# Reading a nanobody interface with SpoVG

The target was the septation protein SpoVG from Eubacteriales, possibly a single domain of it. The binder was a 116-residue nanobody whose starting version had no reliable predicted position on the target. All structures and effects on binding here are computed predictions, not measurements.

Target sequence: MEITDIKLRKLFNEGPLEAIYSITFDNELALHDVKLVKKEEGYIVVMPNRRLSNGLFKDIVHPINSVFRDKISSQIVNFHKNSLSNSEITLK

Starting design: EVKLVESGGGLVQPGGSLRLSCAASGSLDNFIAIGWYRQTPGKQRDLVADITSNGSLNYGDSVKGRFTISRDNTKNTVYLQMNSLKPEDTAVYYCYGQDFYIRVYWGQGTQVTVSS

The predicted pose of the binder on its target:
Amino acid sequence: MEITDIKLRKLFNEGPLEAIYSITFDNELALHDVKLVKKEEGYIVVMPNRRLSNGLFKDIVHPINSVFRDKISSQIVNFHKNSLSNSEITLK
Amino acid sequence: EVKLVESGGGLVQPGGSLRLSCAASGSLDNFIAIGWYRQTPGKQRDLVADITSNGSLNYGDSVKGRFTISRDNTKNTVYLQMNSLKPEDTAVYYCYGQDFYIRVYWGQGTQVTVSS
């Protein structure tokens, strides 16, 4: 599966949540509410999730292997960084 | 590799207090949620308390007002202060963490027994 579109939905200027993205796979499936969380030395890409009645969070959608998970994460992170660099705008 | 190590369990009389600790091998900021579940034999693990990454505290209904969860980021440790203990609080208490990739990590468990 290939990412064919990455769309920024919202930027945040406070807290560890930095952005919300929508991602399209193979021009056929859109995935909404993908979160980019800022950490001390990089970013974490968080799949859409909800909290179950037993208290545990569960992904609504997730990559089923680490290769694909890393591919998605790196492509979103690279897109985000390039967008910041090209715009040279404040994310506040 | 993520490791969670519980300590502080033991035997206590009804009405007593106990403090559980859970030491994580890495930063607590790596978790979307970290806290405590408990299990009695033959039953599923029930949420006792947790702290989410946005700072929210969640308690099971049966422990609200008696238990307090807290964390110390400098020690990568989560605490459960258990006050006004009852015999029905007797269980194995498990530290758990759930990371931002929704993987769940469990400690080995520590026994808490409330009996006269």
């Amino acid at each position: 599966m290939e990412i064919t579109d990455i769309k920024l939905r919202k930027l945040f200027n406070e807290g560890p949540l930095e952005a919300i993205y929508s991602i399209t796979f193979d021009n056929e499936l859109a995935l909404h509410d993908v979160k980019l969380v800022k950490k001390e030395e990089g970013y974490i890409v968080v799949m859409p999730n909800r909290r179950l009645s037993n208290g545990l969070f569960k992904d609504i959608v997730h990559p089923i292997n680490s290769v694909f998970r890393d591919k998605i994460s790196s492509q979103i992170v690279n897109f985000h960084k390039n967008s910041l660099s090209n715009s040279e705008i404040t994310l506040k | 590799e993520v490791k969670l190590v519980e300590s502080g369990g033991g035997l206590v009389q009804p009405g007593g207090s106990l403090r559980l600790s859970c030491a994580a091998s890495g930063s607590l900021d790596n978790f979307i949620a970290i806290g405590w579940y408990r299990q009695t034999p033959g039953k599923q693990r029930d949420l006792v308390a947790d702290i989410t990454s946005n700072g929210s505290l969640n308690y099971g209904d049966s422990v609200k007002g008696r238990f307090t969860i807290s964390r110390d980021n400098t020690k990568n440790t989560v605490y459960l202060q258990m006050n006004s203990l009852k015999p029905e609080d007797t269980a194995v208490y498990y530290c758990y963490g759930q990371d931002f990739y929704i993987r769940v990590y469990w400690g080995q468990g520590t026994q808490v027994t409330v009996s006269s």

Numbering runs sequentially along each chain, without antibody conventions. Each design was built on and compared with the baseline, the best design up to that point.

## 1. Binder positions 58 and 100

The mutations were asparagine 58 to tyrosine in CDR2 and phenylalanine 100 to tryptophan in CDR3; neither old residue had assignable contacts. The predicted binding outlook was positive, and this design became the baseline. Trp100 lay against target Pro16, Val37 and Val46, while Tyr58 only grazed target Arg51. The broad indole plausibly anchored the loop on a hydrophobic patch, though neither mutation was tested alone.

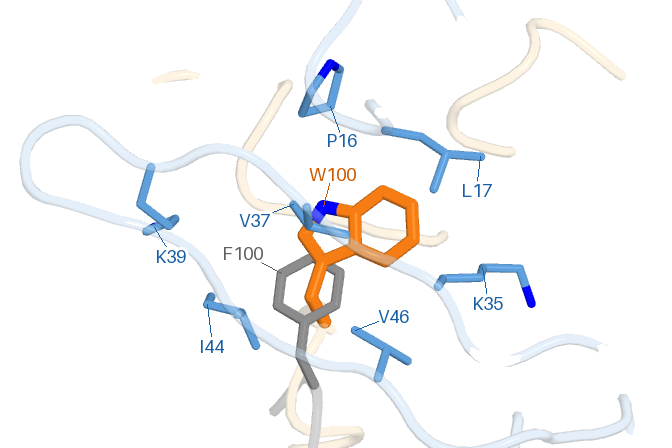
Phenylalanine 100 to tryptophan near target Pro16, Val37 and Val46, with the old side chain gray, the new one orange and target residues blue. Throughout, dashed lines are the polar contacts of just the one model drawn; the discussion ignores those that don't recur across predictions.

## 2. Binder positions 29 and 98

This design changed aspartate 29 to leucine in CDR1 and glutamine 98 to tyrosine in CDR3. Asp29 had touched target Pro16; Gln98 had rested on target Phe57 and hydrogen-bonded to its backbone. The predicted consequence was greatly weakened binding. No dependable pose remained, perhaps because tyrosine could not reproduce that hydrogen bond, although Leu29 may have contributed.

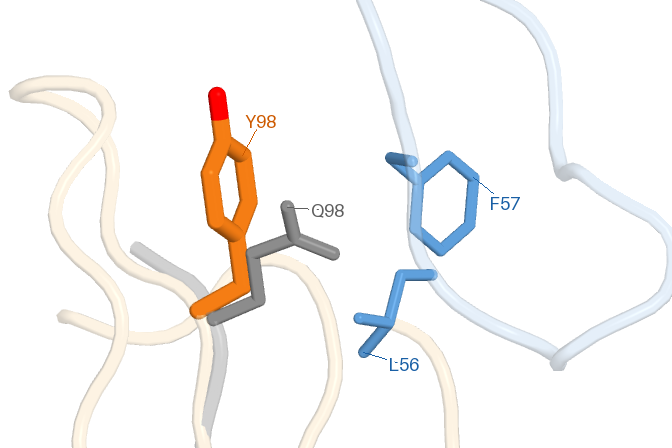
Glutamine 98 to tyrosine, overlaid on the earlier pose, beside target Leu56 and Phe57.

## 3. Binder positions 50 and 102

Here the mutations were aspartate 50 to tyrosine in CDR2 and isoleucine 102 to leucine in CDR3. Asp50 had formed a salt bridge with target Arg51, and Ile102 had contacted target Phe57. Carrying both, the binder was expected to attach about as firmly, so the baseline stayed.

Tyr50 hydrogen-bonded to target Arg51 and lay against it and Gly55, while Leu102 reached target Phe57, Lys58 and Asp59. Binder Tyr96 switched its hydrogen bond from target Arg51 to the Gly55 backbone, and binder Gln98 gained contact with target Leu56. These gains may have offset the lost salt bridge.

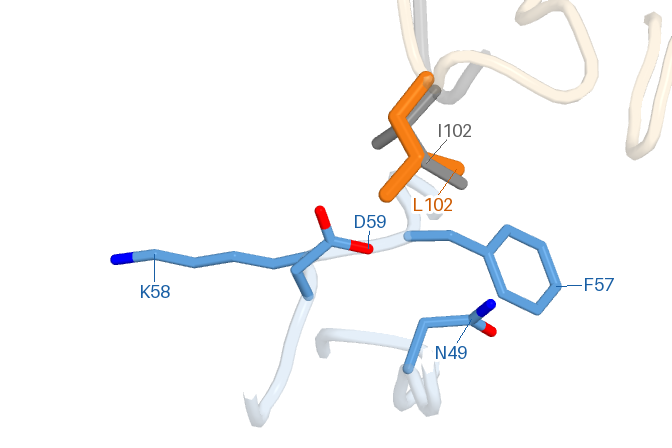
Isoleucine 102 to leucine beside target Phe57, Lys58 and Asp59.

## 4. Binder positions 33 and 52

Next came alanine 33 to leucine in CDR1 and threonine 52 to tryptophan in CDR2. Ala33 had sat against target Phe57, and Thr52 had brushed target Arg51 and Phe57. Modelled in complex, the variant seemed a far weaker binder. Its placement became uncertain, suggesting that one or both larger side chains crowded this spot.

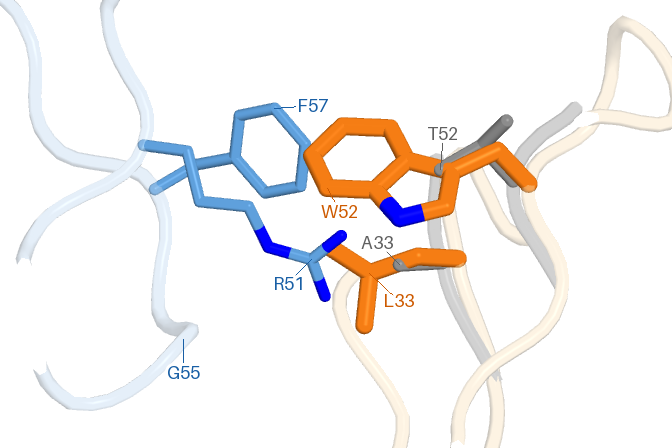
Alanine 33 to leucine and threonine 52 to tryptophan, overlaid on the earlier pose, near target Arg51 and Phe57.

## 5. Binder positions 32 and 101

This design combined isoleucine 32 to threonine in CDR1 with tyrosine 101 to alanine in CDR3. The old residues had contacted target Phe57 and Ile44, respectively. Following these mutations, the binder was predicted to bind more weakly. Thr32 only skimmed that phenylalanine and Ala101 made no lasting contact, so reduced hydrophobic burial at either site could explain the decline.

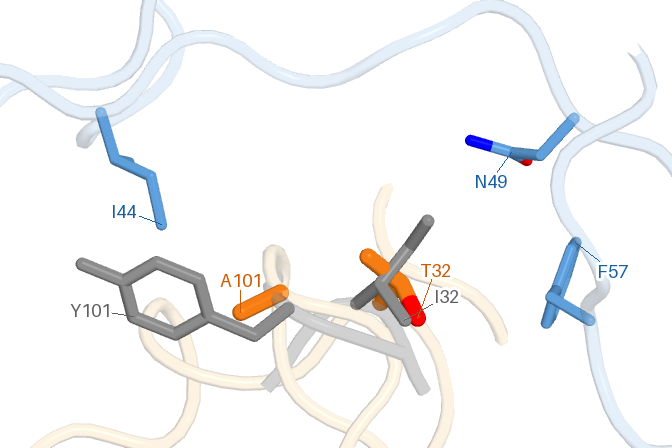
Isoleucine 32 to threonine and tyrosine 101 to alanine near target Phe57 and Ile44.

## 6. Binder positions 30 and 58

The mutations were asparagine 30 to valine in CDR1 and tyrosine 58 to arginine. Asn30 had hydrogen-bonded to target Lys39, and Tyr58 had grazed target Arg51. Predicted binding placed this design below the baseline. Val30 held no stable contact, Arg58 pressed against target Arg51, and binder Tyr96 lost its hydrogen bond there. Repulsion between the arginines was one plausible cause.

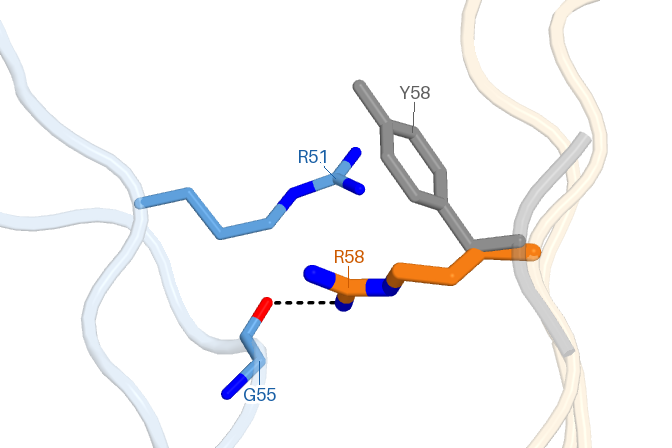
Tyrosine 58 to arginine near target Arg51 and Gly55.

## 7. Binder position 29

The single mutation, aspartate 29 to threonine, replaced a residue touching target Pro16. The computed binding outlook was neutral, and the baseline was retained. Thr29 kept that contact, which apparently needed no negative charge.

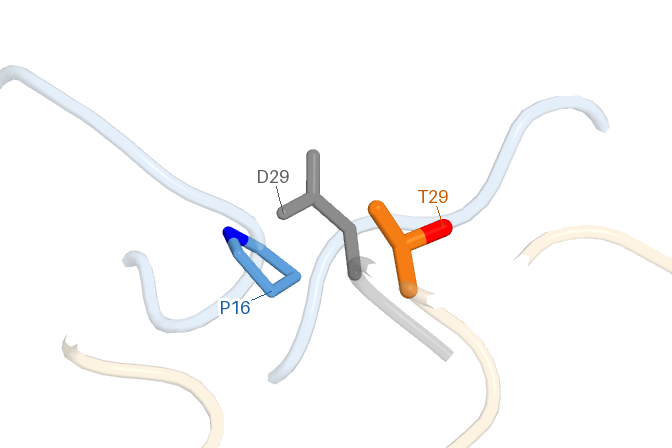
Aspartate 29 to threonine beside target Pro16.

## 8. Binder positions 33 and 52

This design made alanine 33 to glycine and threonine 52 to serine, changing the residue against target Phe57 and the one brushing target Arg51 and Phe57. The predicted consequence was weakened binding. Gly33 made only marginal contact, Ser52 remained peripheral, and binder Tyr96 lost its bond to target Arg51. Together with design 4, this suggested that the original pair was about the right size.

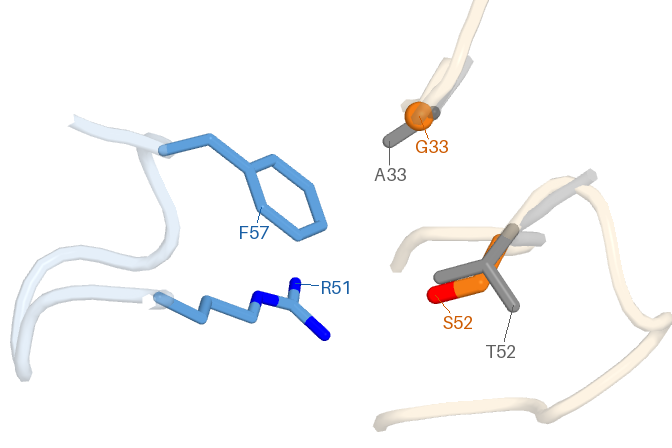
Alanine 33 to glycine and threonine 52 to serine near target Arg51 and Phe57.

## 9. Binder position 96

The mutation was tyrosine 96 to phenylalanine in CDR3. Tyr96 had hydrogen-bonded to target Arg51 and leaned on target Leu56. The binder was expected to hold with similar firmness, leaving the baseline unchanged. Phe96 kept only the leucine contact, implying that the hydrogen bond added little and probably did not explain the declines in designs 6 and 8.

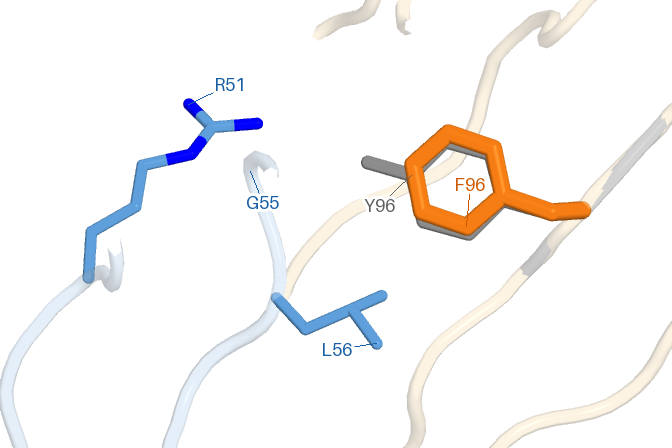
Tyrosine 96 to phenylalanine near target Arg51 and Leu56.

## 10. Binder positions 101 and 102

Tyrosine 101 to aspartate and isoleucine 102 to aspartate replaced the residues contacting target Ile44 and Phe57. The modelled variant appeared to be a much weaker binder. It had no well-defined pose, probably because burying carboxylates against hydrophobic side chains strips away their water without compensation.

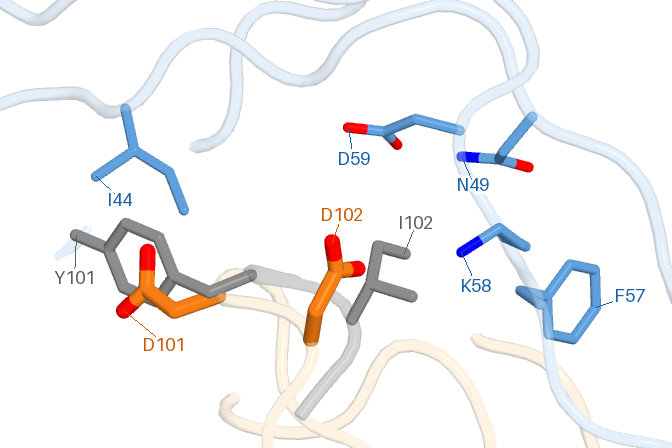
Tyrosine 101 to aspartate and isoleucine 102 to aspartate near target Ile44 and Phe57.

## 11. Binder position 102

Isoleucine 102 to phenylalanine altered a residue that had contacted only target Phe57. Following this mutation, the binder was predicted to bind much more strongly, and the design became the baseline. Phe102 spanned target Val46, Asn49, Phe57 and Asp59; its ring seemingly filled space that isoleucine had left empty. The gain came despite binder Tyr96 losing its bond to target Arg51.

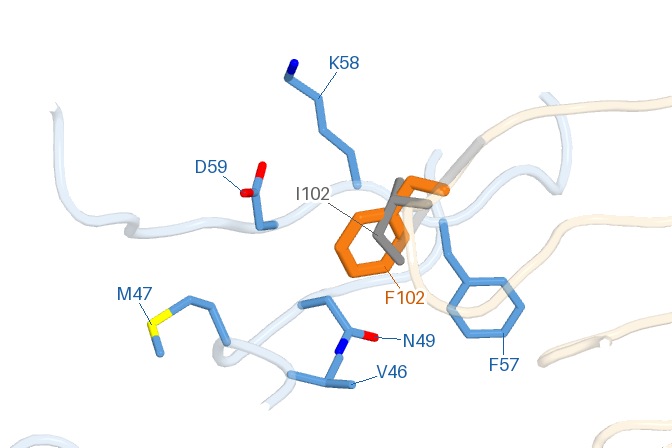
Isoleucine 102 to phenylalanine among target Val46, Asn49, Phe57 and Asp59.

## 12. Binder positions 98 and 101

The mutations were glutamine 98 to isoleucine and tyrosine 101 to methionine. Gln98 had bonded to the target Phe57 backbone, and Tyr101 had covered target Ile44. The prediction put this design far below the baseline. No convincing pose emerged. Isoleucine's side chain cannot hydrogen-bond, but losing the ring at 101 may also have mattered.

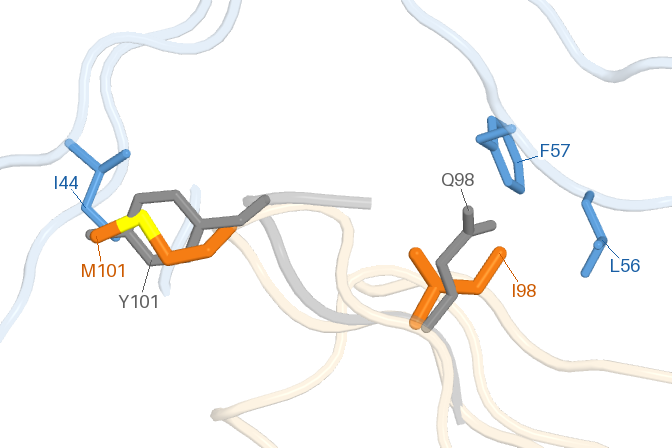
Glutamine 98 to isoleucine and tyrosine 101 to methionine, overlaid on the earlier pose, near target Phe57 and Ile44.

## 13. Binder position 30

This design carried asparagine 30 to serine; in the current baseline, Asn30 no longer had a persistent target contact. The predicted binding outlook was neutral, and the mutation was not kept. Ser30 also lacked a regular partner, consistent with a position at the interface's edge.

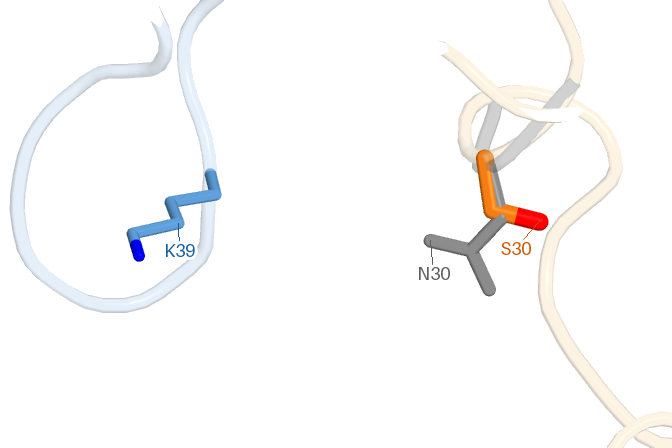
Asparagine 30 to serine near target Lys39.

## 14. Binder positions 98 and 100

Glutamine 98 to arginine was paired with tryptophan 100 to isoleucine. Gln98 had bonded to the target Phe57 backbone, and Trp100 had covered target Pro16, Val37 and Val46. The computed consequence was sharply weakened binding. The complex could not be placed reliably; a disrupted hydrogen bond, reduced hydrophobic coverage or both could have been responsible.

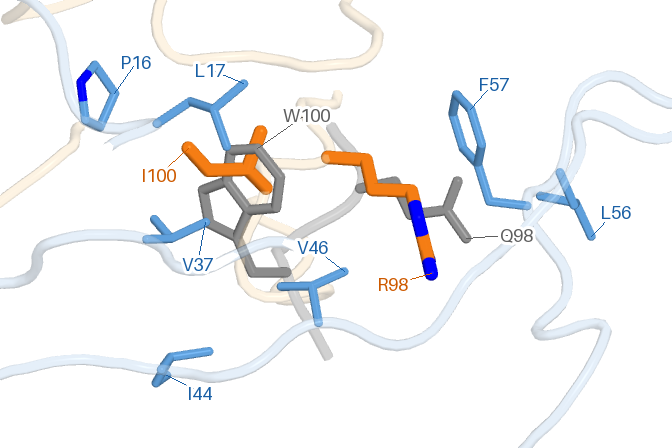
Glutamine 98 to arginine and tryptophan 100 to isoleucine near target Phe57, Pro16, Val37 and Val46.

## 15. Binder positions 29 and 102

The mutations were aspartate 29 to arginine and phenylalanine 102 to threonine. Asp29 had touched target Pro16, and Phe102 had spanned target Val46, Asn49, Phe57 and Asp59. Carrying both, the binder was expected to attach far less firmly. Arg29 kept the proline contact, whereas Thr102 reached only target Phe57 and Lys58. Design 11 made the missing ring the likelier cause, though the charge reversal was not tested separately.

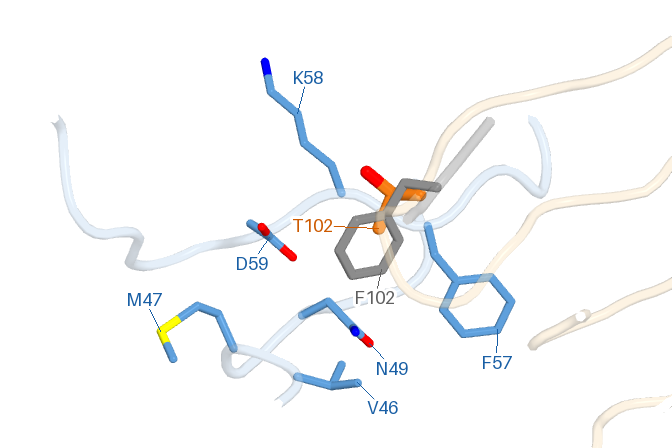
Phenylalanine 102 to threonine near target Val46, Asn49, Phe57 and Lys58.

## 16. Binder position 50

Aspartate 50 to tyrosine, this time alone, replaced the salt-bridge partner of target Arg51. The modelled variant seemed a much weaker binder. Tyr50 again hydrogen-bonded to target Arg51 and lay against it and Gly55, apparently a poor substitute for the charge pair. In design 3, Leu102 or the rearranged contacts may have masked this cost.

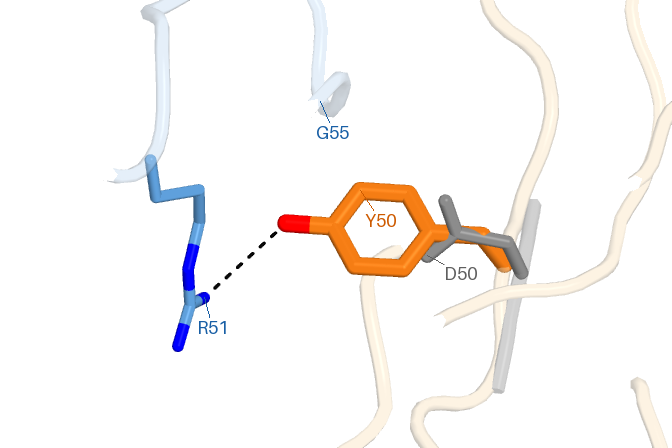
Aspartate 50 to tyrosine near target Arg51 and Gly55, with the old binder overlaid on the new pose.

## 17. Binder positions 30 and 96

This design joined asparagine 30 to serine with tyrosine 96 to methionine. Asn30 had lacked stable contacts, and Tyr96 had leaned on target Leu56. Following both mutations, the binder was predicted to bind more strongly, making this the baseline. Ser30 still had no consistent partner, and Met96 touched the same leucine. Because Ser30 alone had been neutral, methionine probably supplied the gain, though the contacts did not reveal how.

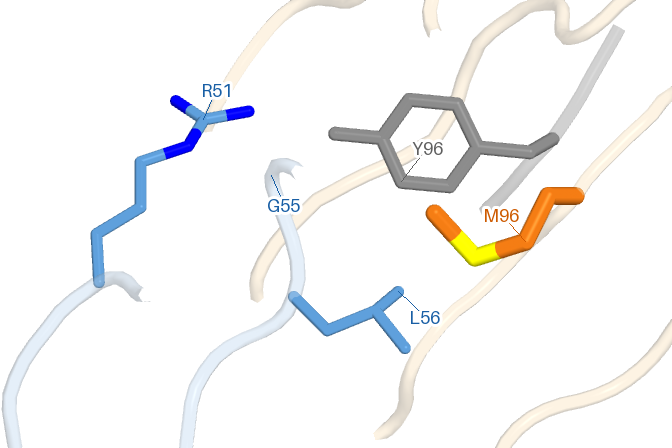
Tyrosine 96 to methionine beside target Leu56.

## The resulting design

Design 17 was the best overall, carrying Ser30, Tyr58, Met96, Trp100 and Phe102. Its predicted binding far exceeded that of the start, and its interface was modelled with confidence.

Final design: EVKLVESGGGLVQPGGSLRLSCAASGSLDSFIAIGWYRQTPGKQRDLVADITSNGSLYYGDSVKGRFTISRDNTKNTVYLQMNSLKPEDTAVYYCMGQDWYFRVYWGQGTQVTVSS

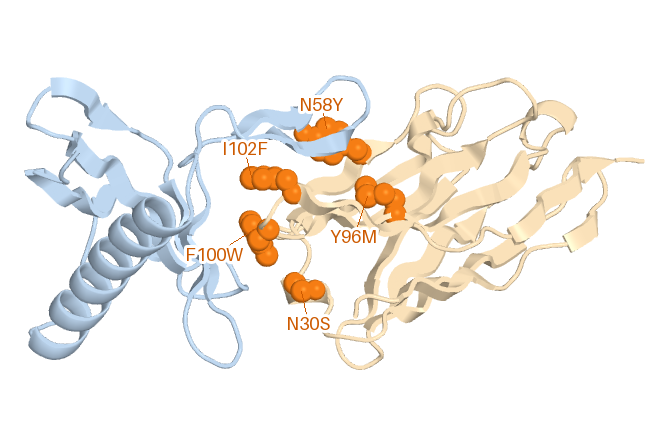
The final complex, with the target pale blue, the binder pale orange and side chains differing from the start as orange spheres.

## What this target wants from a binder

The predictions favored aromatic CDR3 residues against the target's strands: Trp100 on target Val37, Ile44 and Val46, Tyr101 on target Ile44 and, most clearly, Phe102 between target Val46, Asn49, Phe57 and Asp59. Target Phe57 was the hub, also meeting binder Ile32, the small Ala33 and Thr52, and Gln98. Binder Met96 and Val104 provided nonpolar cover for target Leu56.

The favored polar contacts were binder Asp50 pairing with target Arg51 and binder Gln98 bonding to the target Phe57 backbone, although Gln98 was never mutated alone. Framework Tyr37 added an untested hydrogen bond to the target Asn54 backbone. Binder positions 29 and 30 tolerated threonine and serine, respectively.

Largely on the evidence of paired mutations, the predictions argued against replacing Gln98, putting small or acidic residues at binder positions 100 to 102, resizing the pair at 33 and 52, or placing positive charge beside target Arg51.